The target is a bacterial nucleotidyltransferase.

Target sequence: MAQNPDVRWRQRFENFQQALAQLLGAAELARTRPLSKLEQQGLIQAFEFTHELAWNTLKDFLARRGNTARIYGARDATREAFAADLIEDGQIWMKMLESRNATTHTYDEATADRMTQDILTRYVTEFEKLRDTLNKIGAEEGE

Starting binder, the first baseline: MIESEIRLLRFFIEGYLLEVRYYLDKIKESGSSRAIRKAIRLAYRLGVVVRELRRVEREARRR

The predicted pose of the binder on its target:
């Protein structure tokens, strides 16, 4: 049975916030010292999952607003979310896609190092901004 | 340092559990073979992290 669109995006958003909480906790610790290879792998995986939930949340939210654009993947969701002013820095979000593609297969230490730095210095901030934007909109529209 | 290793591994374990649940739900909804492969890979990675957590905790007791 298909969920009510308002319930669907809010449930997805709750899952995104749970994943983000784990990523933020890990990021705080990761900034204090170098990470082992296993720890880098964990941080990259946490980022990938959080991003998966972010773009699916955006897709469900846009569908709830009546957006008729066909969203087939994260790139489409990013484009439509930027056009709707749900995200401010489309270039950083597009770089997230590039990072996920770079880690879809086996990747070397240099790639893992760059991805770790981008997660810690750029990507987590963008997820926090999205969380705040959707919390504000959700509170206003849920009235 | 040992405490931060333990805390970080625990964050990853919690994240992996959430992600496994997510892909198990996708399998139930659609039978996606991609979701099946992701769930298997995540279960393997979770096992590796849990074993590393046990190793670090044992090392902390011996210090």
């Amino acid at each position: 049975m298909a969920q009510n669109p308002d319930v669907r995006w809010r449930q997805r958003f709750e899952n995104f916030q749970q994943a983000l909480a784990q990523l933020l906790g890990a990021a705080e610790l990761a900034r204090t010292r170098p990470l082992s290879k296993l720890e880098q792998q964990g941080l990259i995986q946490a980022f990938e999952f959080t991003h998966e939930l972010a773009w699916n949340t955006l897709k469900d939210f846009l569908a709830r607003r009546g957006n008729t654009a066909r969203i087939y993947g994260a790139r489409d969701a990013t484009r439509e979310a930027f056009a709707a002013d749900l995200i401010e820095d489309g270039q950083i979000w597009m770089k997230m896609l590039e990072s996920r593609n770079a880690t879809t297969h086996t990747y070397d230490e240099a790639t893992a190092d760059r991805m770790t730095q981008d997660i810690l210095t750029r990507y987590v901030t963008e997820f926090e901004k999205l969380r705040d934007t959707l919390n504000k909109i959700g509170a206003e529209e849920g009235e | 340092m040992i405490e931060s290793e333990i805390r970080l591994l625990r964050f990853f374990i919690e994240g992996y559990l959430l992600e496994v649940r997510y892909y198990l739900d996708k399998i139930k909804e659609s039978g996606s073979s991609r979701a099946i492969r992701k769930a298997i890979r995540l279960a393997y990675r979770l096992g590796v992290v849990v074993r590393e957590l046990r190793r670090v905790e044992r090392e902390a007791r011996r210090r």

Every structure and binding outcome here is a prediction drawn from a modeled interface, with nothing measured.

Q: Could L to Y at position 18 and Y to H at position 23 cost the binder some of its grip on the target?

A: Yes, the predicted grip loosens sharply. Y18 keeps leucine's contacts with target Q18 and F49 and adds a hydrogen bond to N15, while H23 loses a faint touch on target E52. Binder E14 and Y22 also lose contacts, perhaps outweighing the new bond.

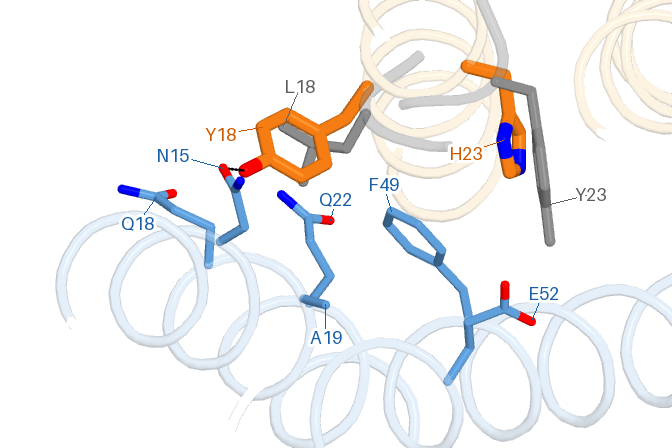
L to Y at 18 and Y to H at 23 near target N15, Q18, F49 and E52, with old side chains gray, new ones orange and target residues blue. The close-ups each come from a single predicted structure, whose polar contacts are dashed; the text counts only contacts that most of the models share.

Q: Weaker or stronger: the binder with F to H at position 11 and R to Q at position 45?

A: Neither, by prediction, so the baseline stays. H11 gives up target L29 but hydrogen-bonds to Q22 and the backbone of A26, possibly compensating. Binder Q45 loses arginine's hold on target Q41 and Q45.

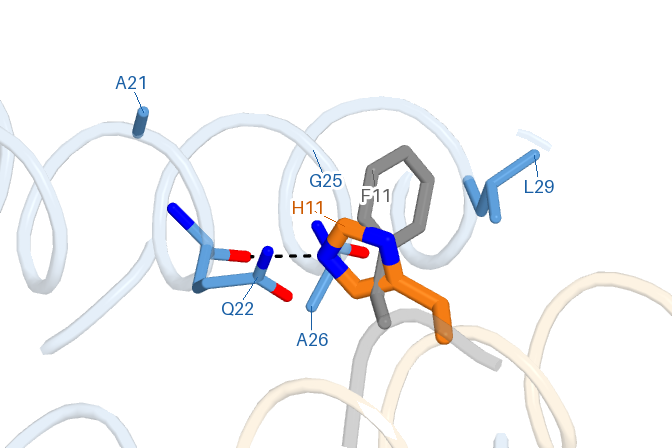
F to H at 11, beside target Q22, G25, A26 and L29.

Q: Would S to D at position 4 and E to K at position 19 hurt how this binder sticks?

A: Yes, it's predicted to hurt badly, and no reliable bound arrangement emerges. In the baseline, S4 hydrogen-bonds to target R33 and E19 to target Q45. Reversing the charge at 19 may disrupt the latter bond, but the blame is uncertain.

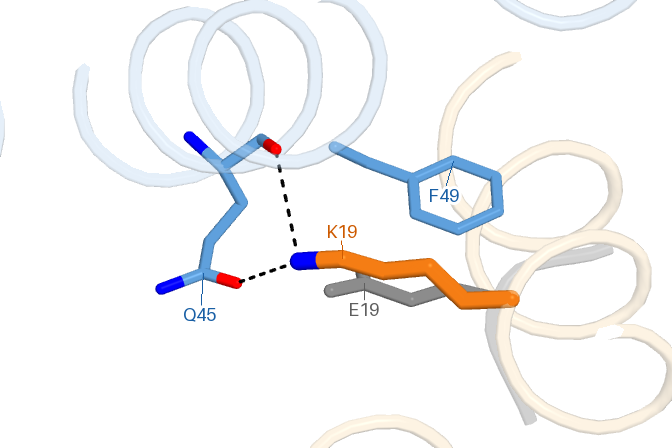
E to K at 19, with target Q45 and F49.

Q: Could R to A at position 7 and E to W at position 19 loosen the binder's grip?

A: Yes, the modeled grip loosens greatly. A7 no longer reaches target L29. W19 lies against target Q45, A46 and F49 without glutamate's hydrogen bond, suggesting that bulk is a poor substitute.

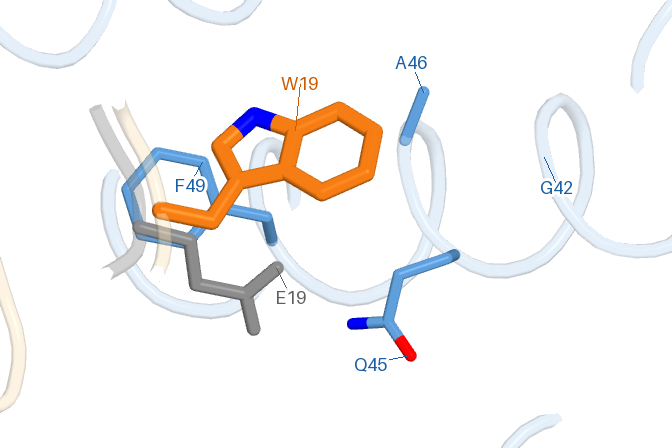
E to W at 19, near target Q45, A46 and F49.

Q: Weaker or stronger: the binder with L to Y at position 8 and Y to D at position 16?

A: Much weaker, by prediction, with no trustworthy placement on the target. Originally L8 nestles among target A26, L29 and E39, and Y16 rests on target Q45. Crowding at 8 or the missing ring at 16 could be responsible.

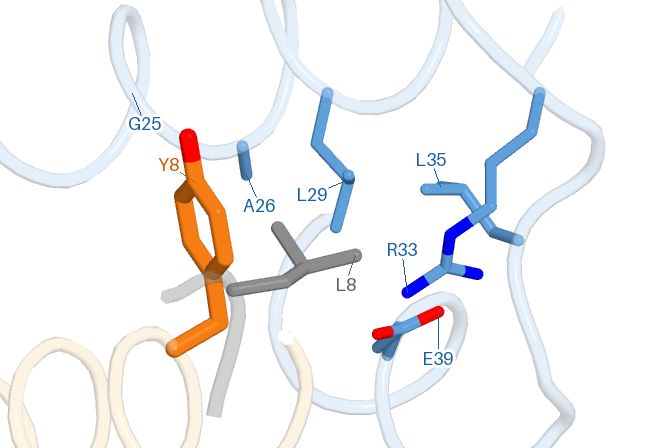
L to Y at 8, among target A26, L29 and E39.

Q: Would R to Y at position 7 and E to W at position 52 hurt the binder's attachment?

A: Yes, the expected loss is large. W52 meets target L38 just as glutamate does, but Y7 only grazes target L29. Binder F11, E14 and L18 also shed contacts, hinting that the first helix sits less snugly.

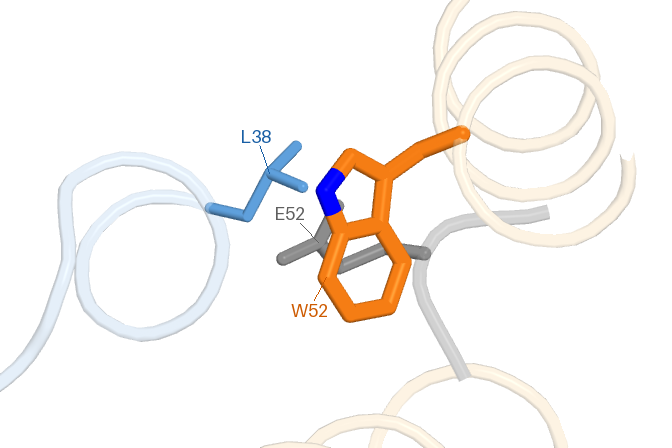
E to W at 52, next to target L38.

Q: Could V to T at position 48 and V to Q at position 49 cost the binder some grip?

A: Yes, the computed grip is far looser. Both new residues contact target L38, and Q49 even hydrogen-bonds to its backbone. The contacts don't explain the drop, though polar groups may be poor company for this greasy leucine.

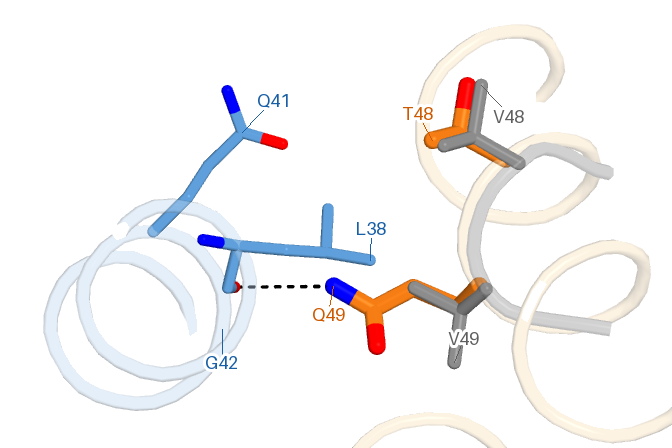
V to T at 48 and V to Q at 49, by target L38, Q41 and G42.

Q: Weaker or stronger: the binder with L to E at position 8 and L to I at position 18?

A: Neither, in the model, and the baseline stands. E8 gains a salt bridge with target R33 but loses A26 and sits near the like-charged E39, effects that may cancel. I18 trades target F49 for Q22.

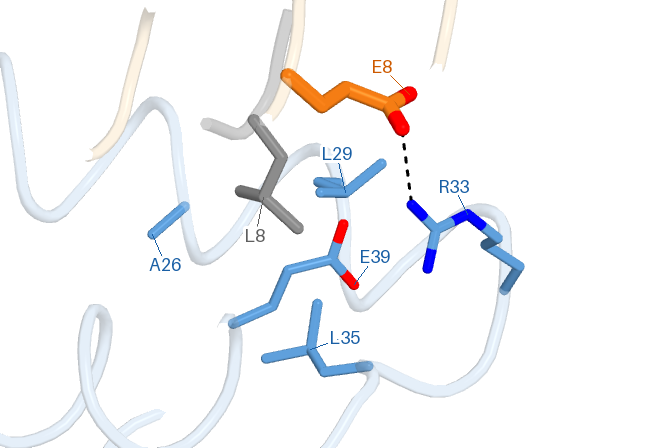
L to E at 8, with target L29, R33 and E39.

Q: Would L to M at position 18 and E to Y at position 19 hurt how the binder sticks?

A: Yes, it's predicted to hurt considerably. M18 adds a contact with target A19, while Y19 stays against target Q45 and F49 without the hydrogen bond. Binder R7 and F11 also slip off target L29.

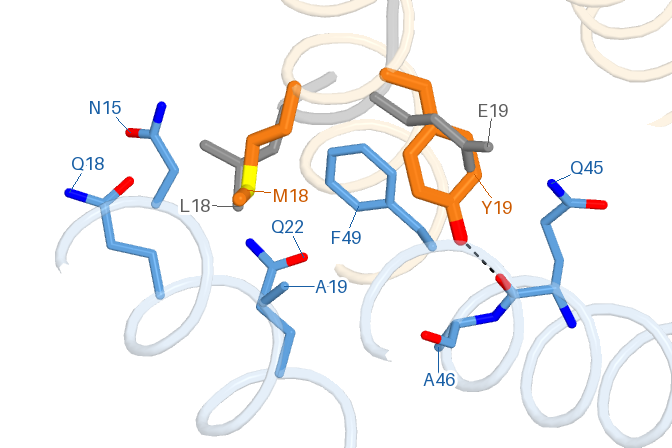
L to M at 18 and E to Y at 19, facing target A19, Q45 and F49.

Q: Could E to Q at position 19 and L to N at position 42 weaken the binder's grip?

A: Yes, the predicted grip loosens. Q19 preserves the hydrogen bond to target Q45, and N42 replaces leucine's nonpolar contact with another bond to that residue. Glutamate's charge, leucine's greasy surface or both may therefore matter.

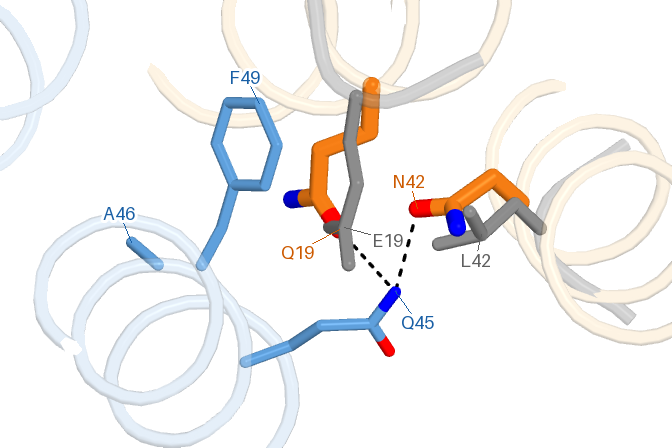
E to Q at 19 and L to N at 42, around target Q45, A46 and F49.

Q: Weaker or stronger: the binder with L to A at position 8 and R to Y at position 45?

A: Neither is predicted, so the baseline remains. A8 merely brushes the target, though binder F12 now reaches target L29, perhaps filling in. Y45 leans on target Q41 and Q45 without arginine's hydrogen bond.

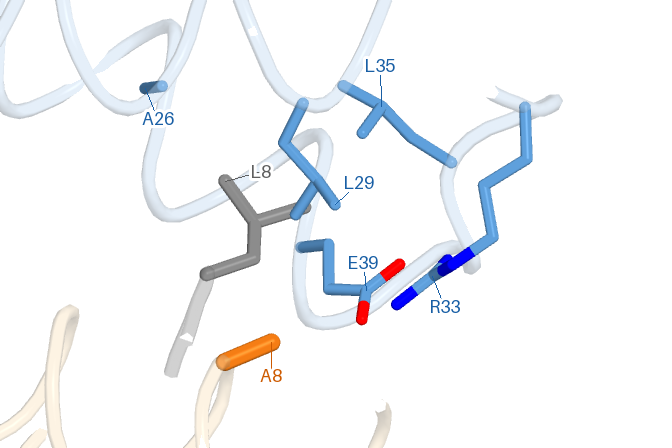
L to A at 8, near target L29, R33 and E39.

Q: Would R to P at position 7 and F to Y at position 12 hurt the binder's hold?

A: Yes, severely, according to the model. P7 loses target L29, and proline tends to disrupt helices. Y12 hydrogen-bonds to the backbone of target E39 but loses L43, so its hydroxyl may fit awkwardly.

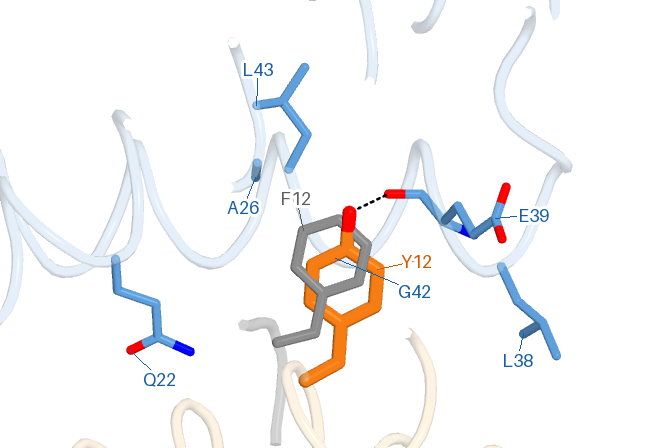
F to Y at 12, among target A26, E39, G42 and L43.

Q: Could R to K at position 7 and G to Q at position 15 cost the binder some grip?

A: Yes, the expected grip loosens. K7 retains target L29. Where glycine hardly meets the target, Q15 reaches its A19, Q22 and A46 and hydrogen-bonds to T50 and the A46 backbone. These gains don't explain the result, though burying a long polar side chain can be costly.

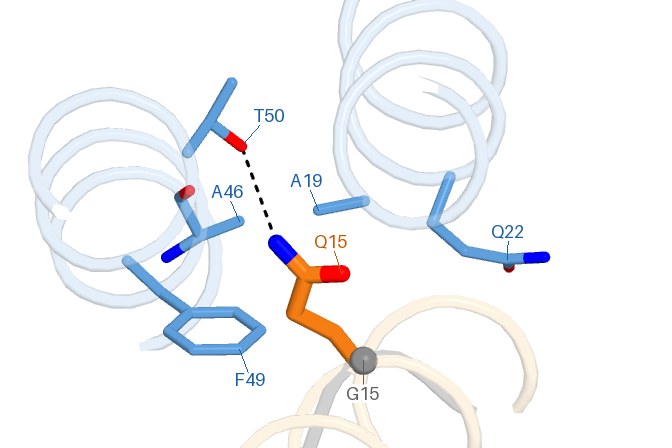
G to Q at 15, with target A19, Q22, A46 and T50.

Q: Weaker or stronger: the binder with E to Q at position 5 and G to A at position 15?

A: Stronger, by prediction, and this design becomes the baseline. Contacts change little: Q5 still skims target R33 and E39, and A15 adds a light touch on target A46. Alanine may steady the helix, and glutamine may ease repulsion from E39, but their contributions can't be separated.

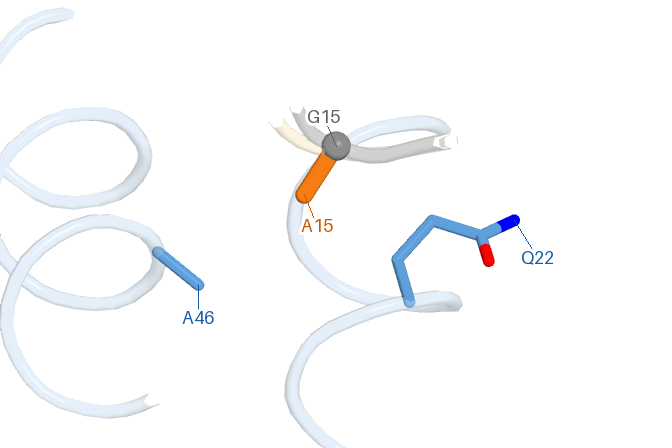
G to A at 15, beside target Q22 and A46.

Q: On this baseline, would L to M at position 18 and E to Y at position 19 hurt the binder?

A: Yes, it's predicted to hurt greatly. M18 exchanges target Q18 for F49, and Y19 again forfeits the hydrogen bond to target Q45. Binder R7 and F11 also lose target L29.

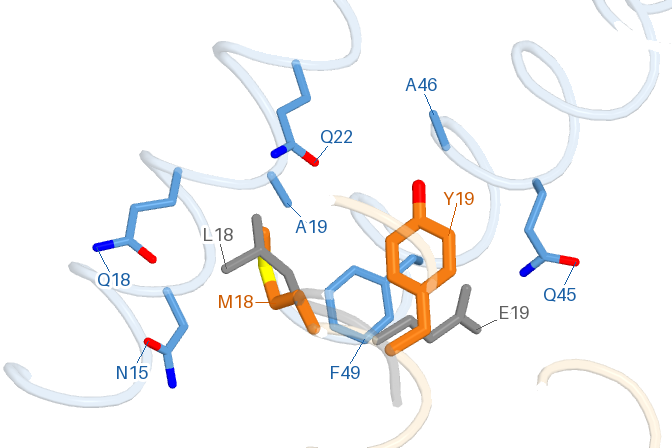
L to M at 18 and E to Y at 19, near target Q18, Q45 and F49.

Q: Could S to D at position 4 and F to L at position 12 loosen the binder's grip?

A: No, the modeled grip tightens, and both mutations join the baseline. D4 rests on target L29 in place of serine's bond to R33. L12 keeps target E39 and G42 but releases A26 and L43. Binder Y16 and L18 gain contacts, so the smaller residue may let the helix settle, although either mutation could be responsible.

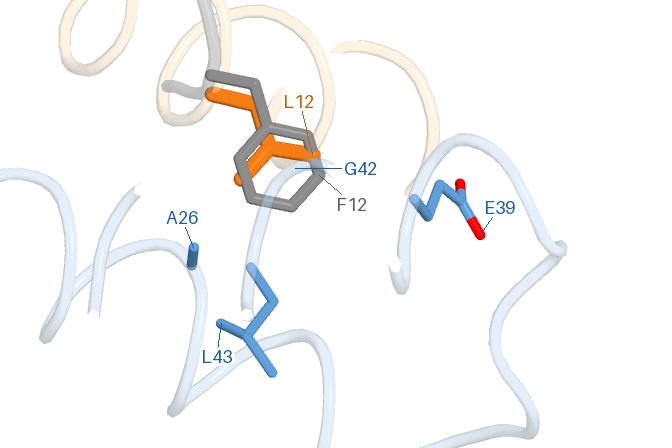
F to L at 12, with target A26, E39, G42 and L43.

Q: Weaker or stronger: the binder with E to Y at position 19 and R to Q at position 45?

A: Weaker, in the prediction. Both hydrogen bonds to target Q45 disappear, and binder L42 leaves it too. Y19 keeps only target F49, so abandoning target Q45 is a plausible cause.

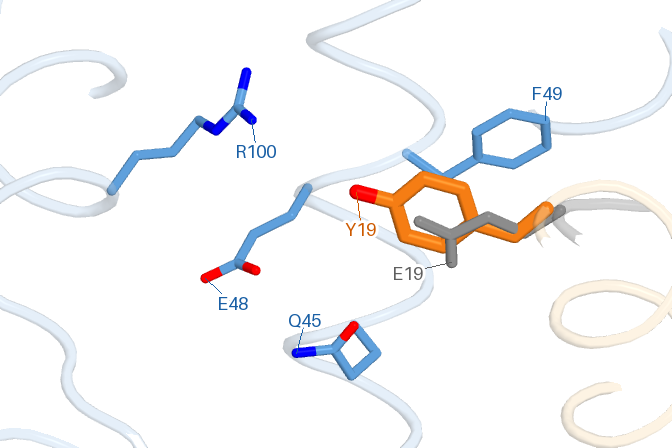
E to Y at 19, by target Q45 and F49.

Q: With D4 and L12 in place, would L to M at position 18 and E to Y at position 19 hurt the binder?

A: Yes, the computed loss is large. M18 trades target Q18 for Q22 and F49, and Y19 bonds to the backbone of target A46. However, neither position 19 nor binder R45 now hydrogen-bonds to target Q45.

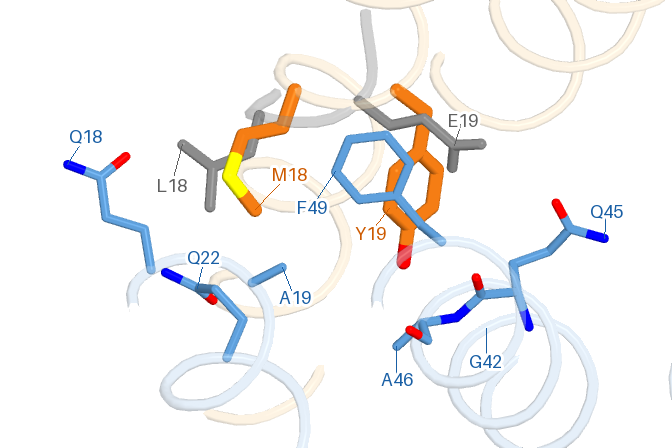
L to M at 18 and E to Y at 19, facing target Q22, Q45, A46 and F49.

Q: Could E to R at position 3 and L to M at position 18 cost the binder some grip?

A: No, the predicted grip stays about as before, and the baseline is kept. Position 3 remains clear of the target, while M18 adds target F49. Methionine thus seems tolerated, pointing to Y19 as the likelier problem in the earlier pairings.

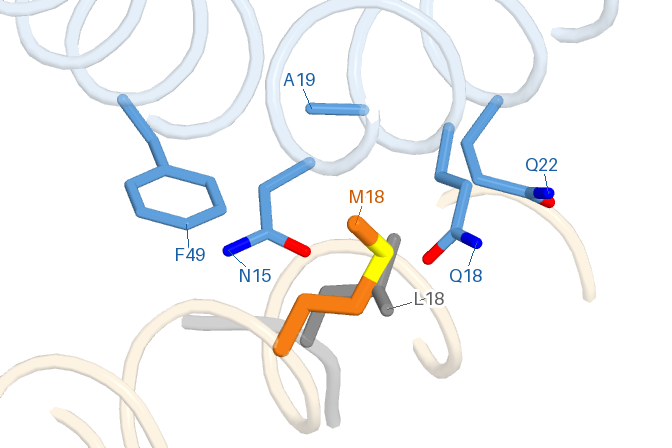
L to M at 18, near target Q18, A19 and F49.

The best design overall carries S to D at position 4, E to Q at position 5, F to L at position 12 and G to A at position 15, and is predicted to bind better than the starting binder.

Final sequence: MIEDQIRLLRFLIEAYLLEVRYYLDKIKESGSSRAIRKAIRLAYRLGVVVRELRRVEREARRR

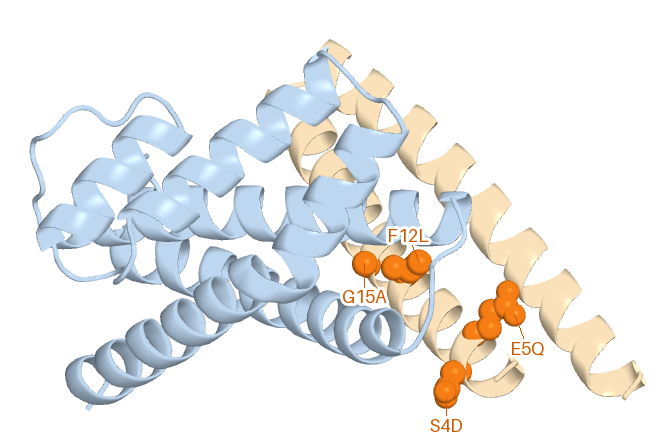
The whole final complex, with the target pale blue, the binder pale orange and the changed side chains as orange spheres.

For this target, the predictions favor a first helix that covers its A26 and L29 with binder L8 and F11, flanked by D4 and R7, and meets its F49 and L53 with Y22. They favor modest nonpolar residues in between: leucine at 12, alanine at 15, and leucine or methionine at 18. Positions 8, 11 and 45 appear to allow some variation.

The most consistent preference is for glutamate at binder position 19, hydrogen-bonded to target Q45, which binder Y16, L42 and R45 also contact. Every design replacing it fares worse. On the second helix, the predictions favor valines at 48 and 49 against target L38.

They disfavor designs with aromatic or positive residues at 19, glutamine at 15, proline at 7, or polar replacements at 42, 48 and 49, though each comes paired with another mutation. Extra hydrogen bonds alone do not ensure tighter predicted binding.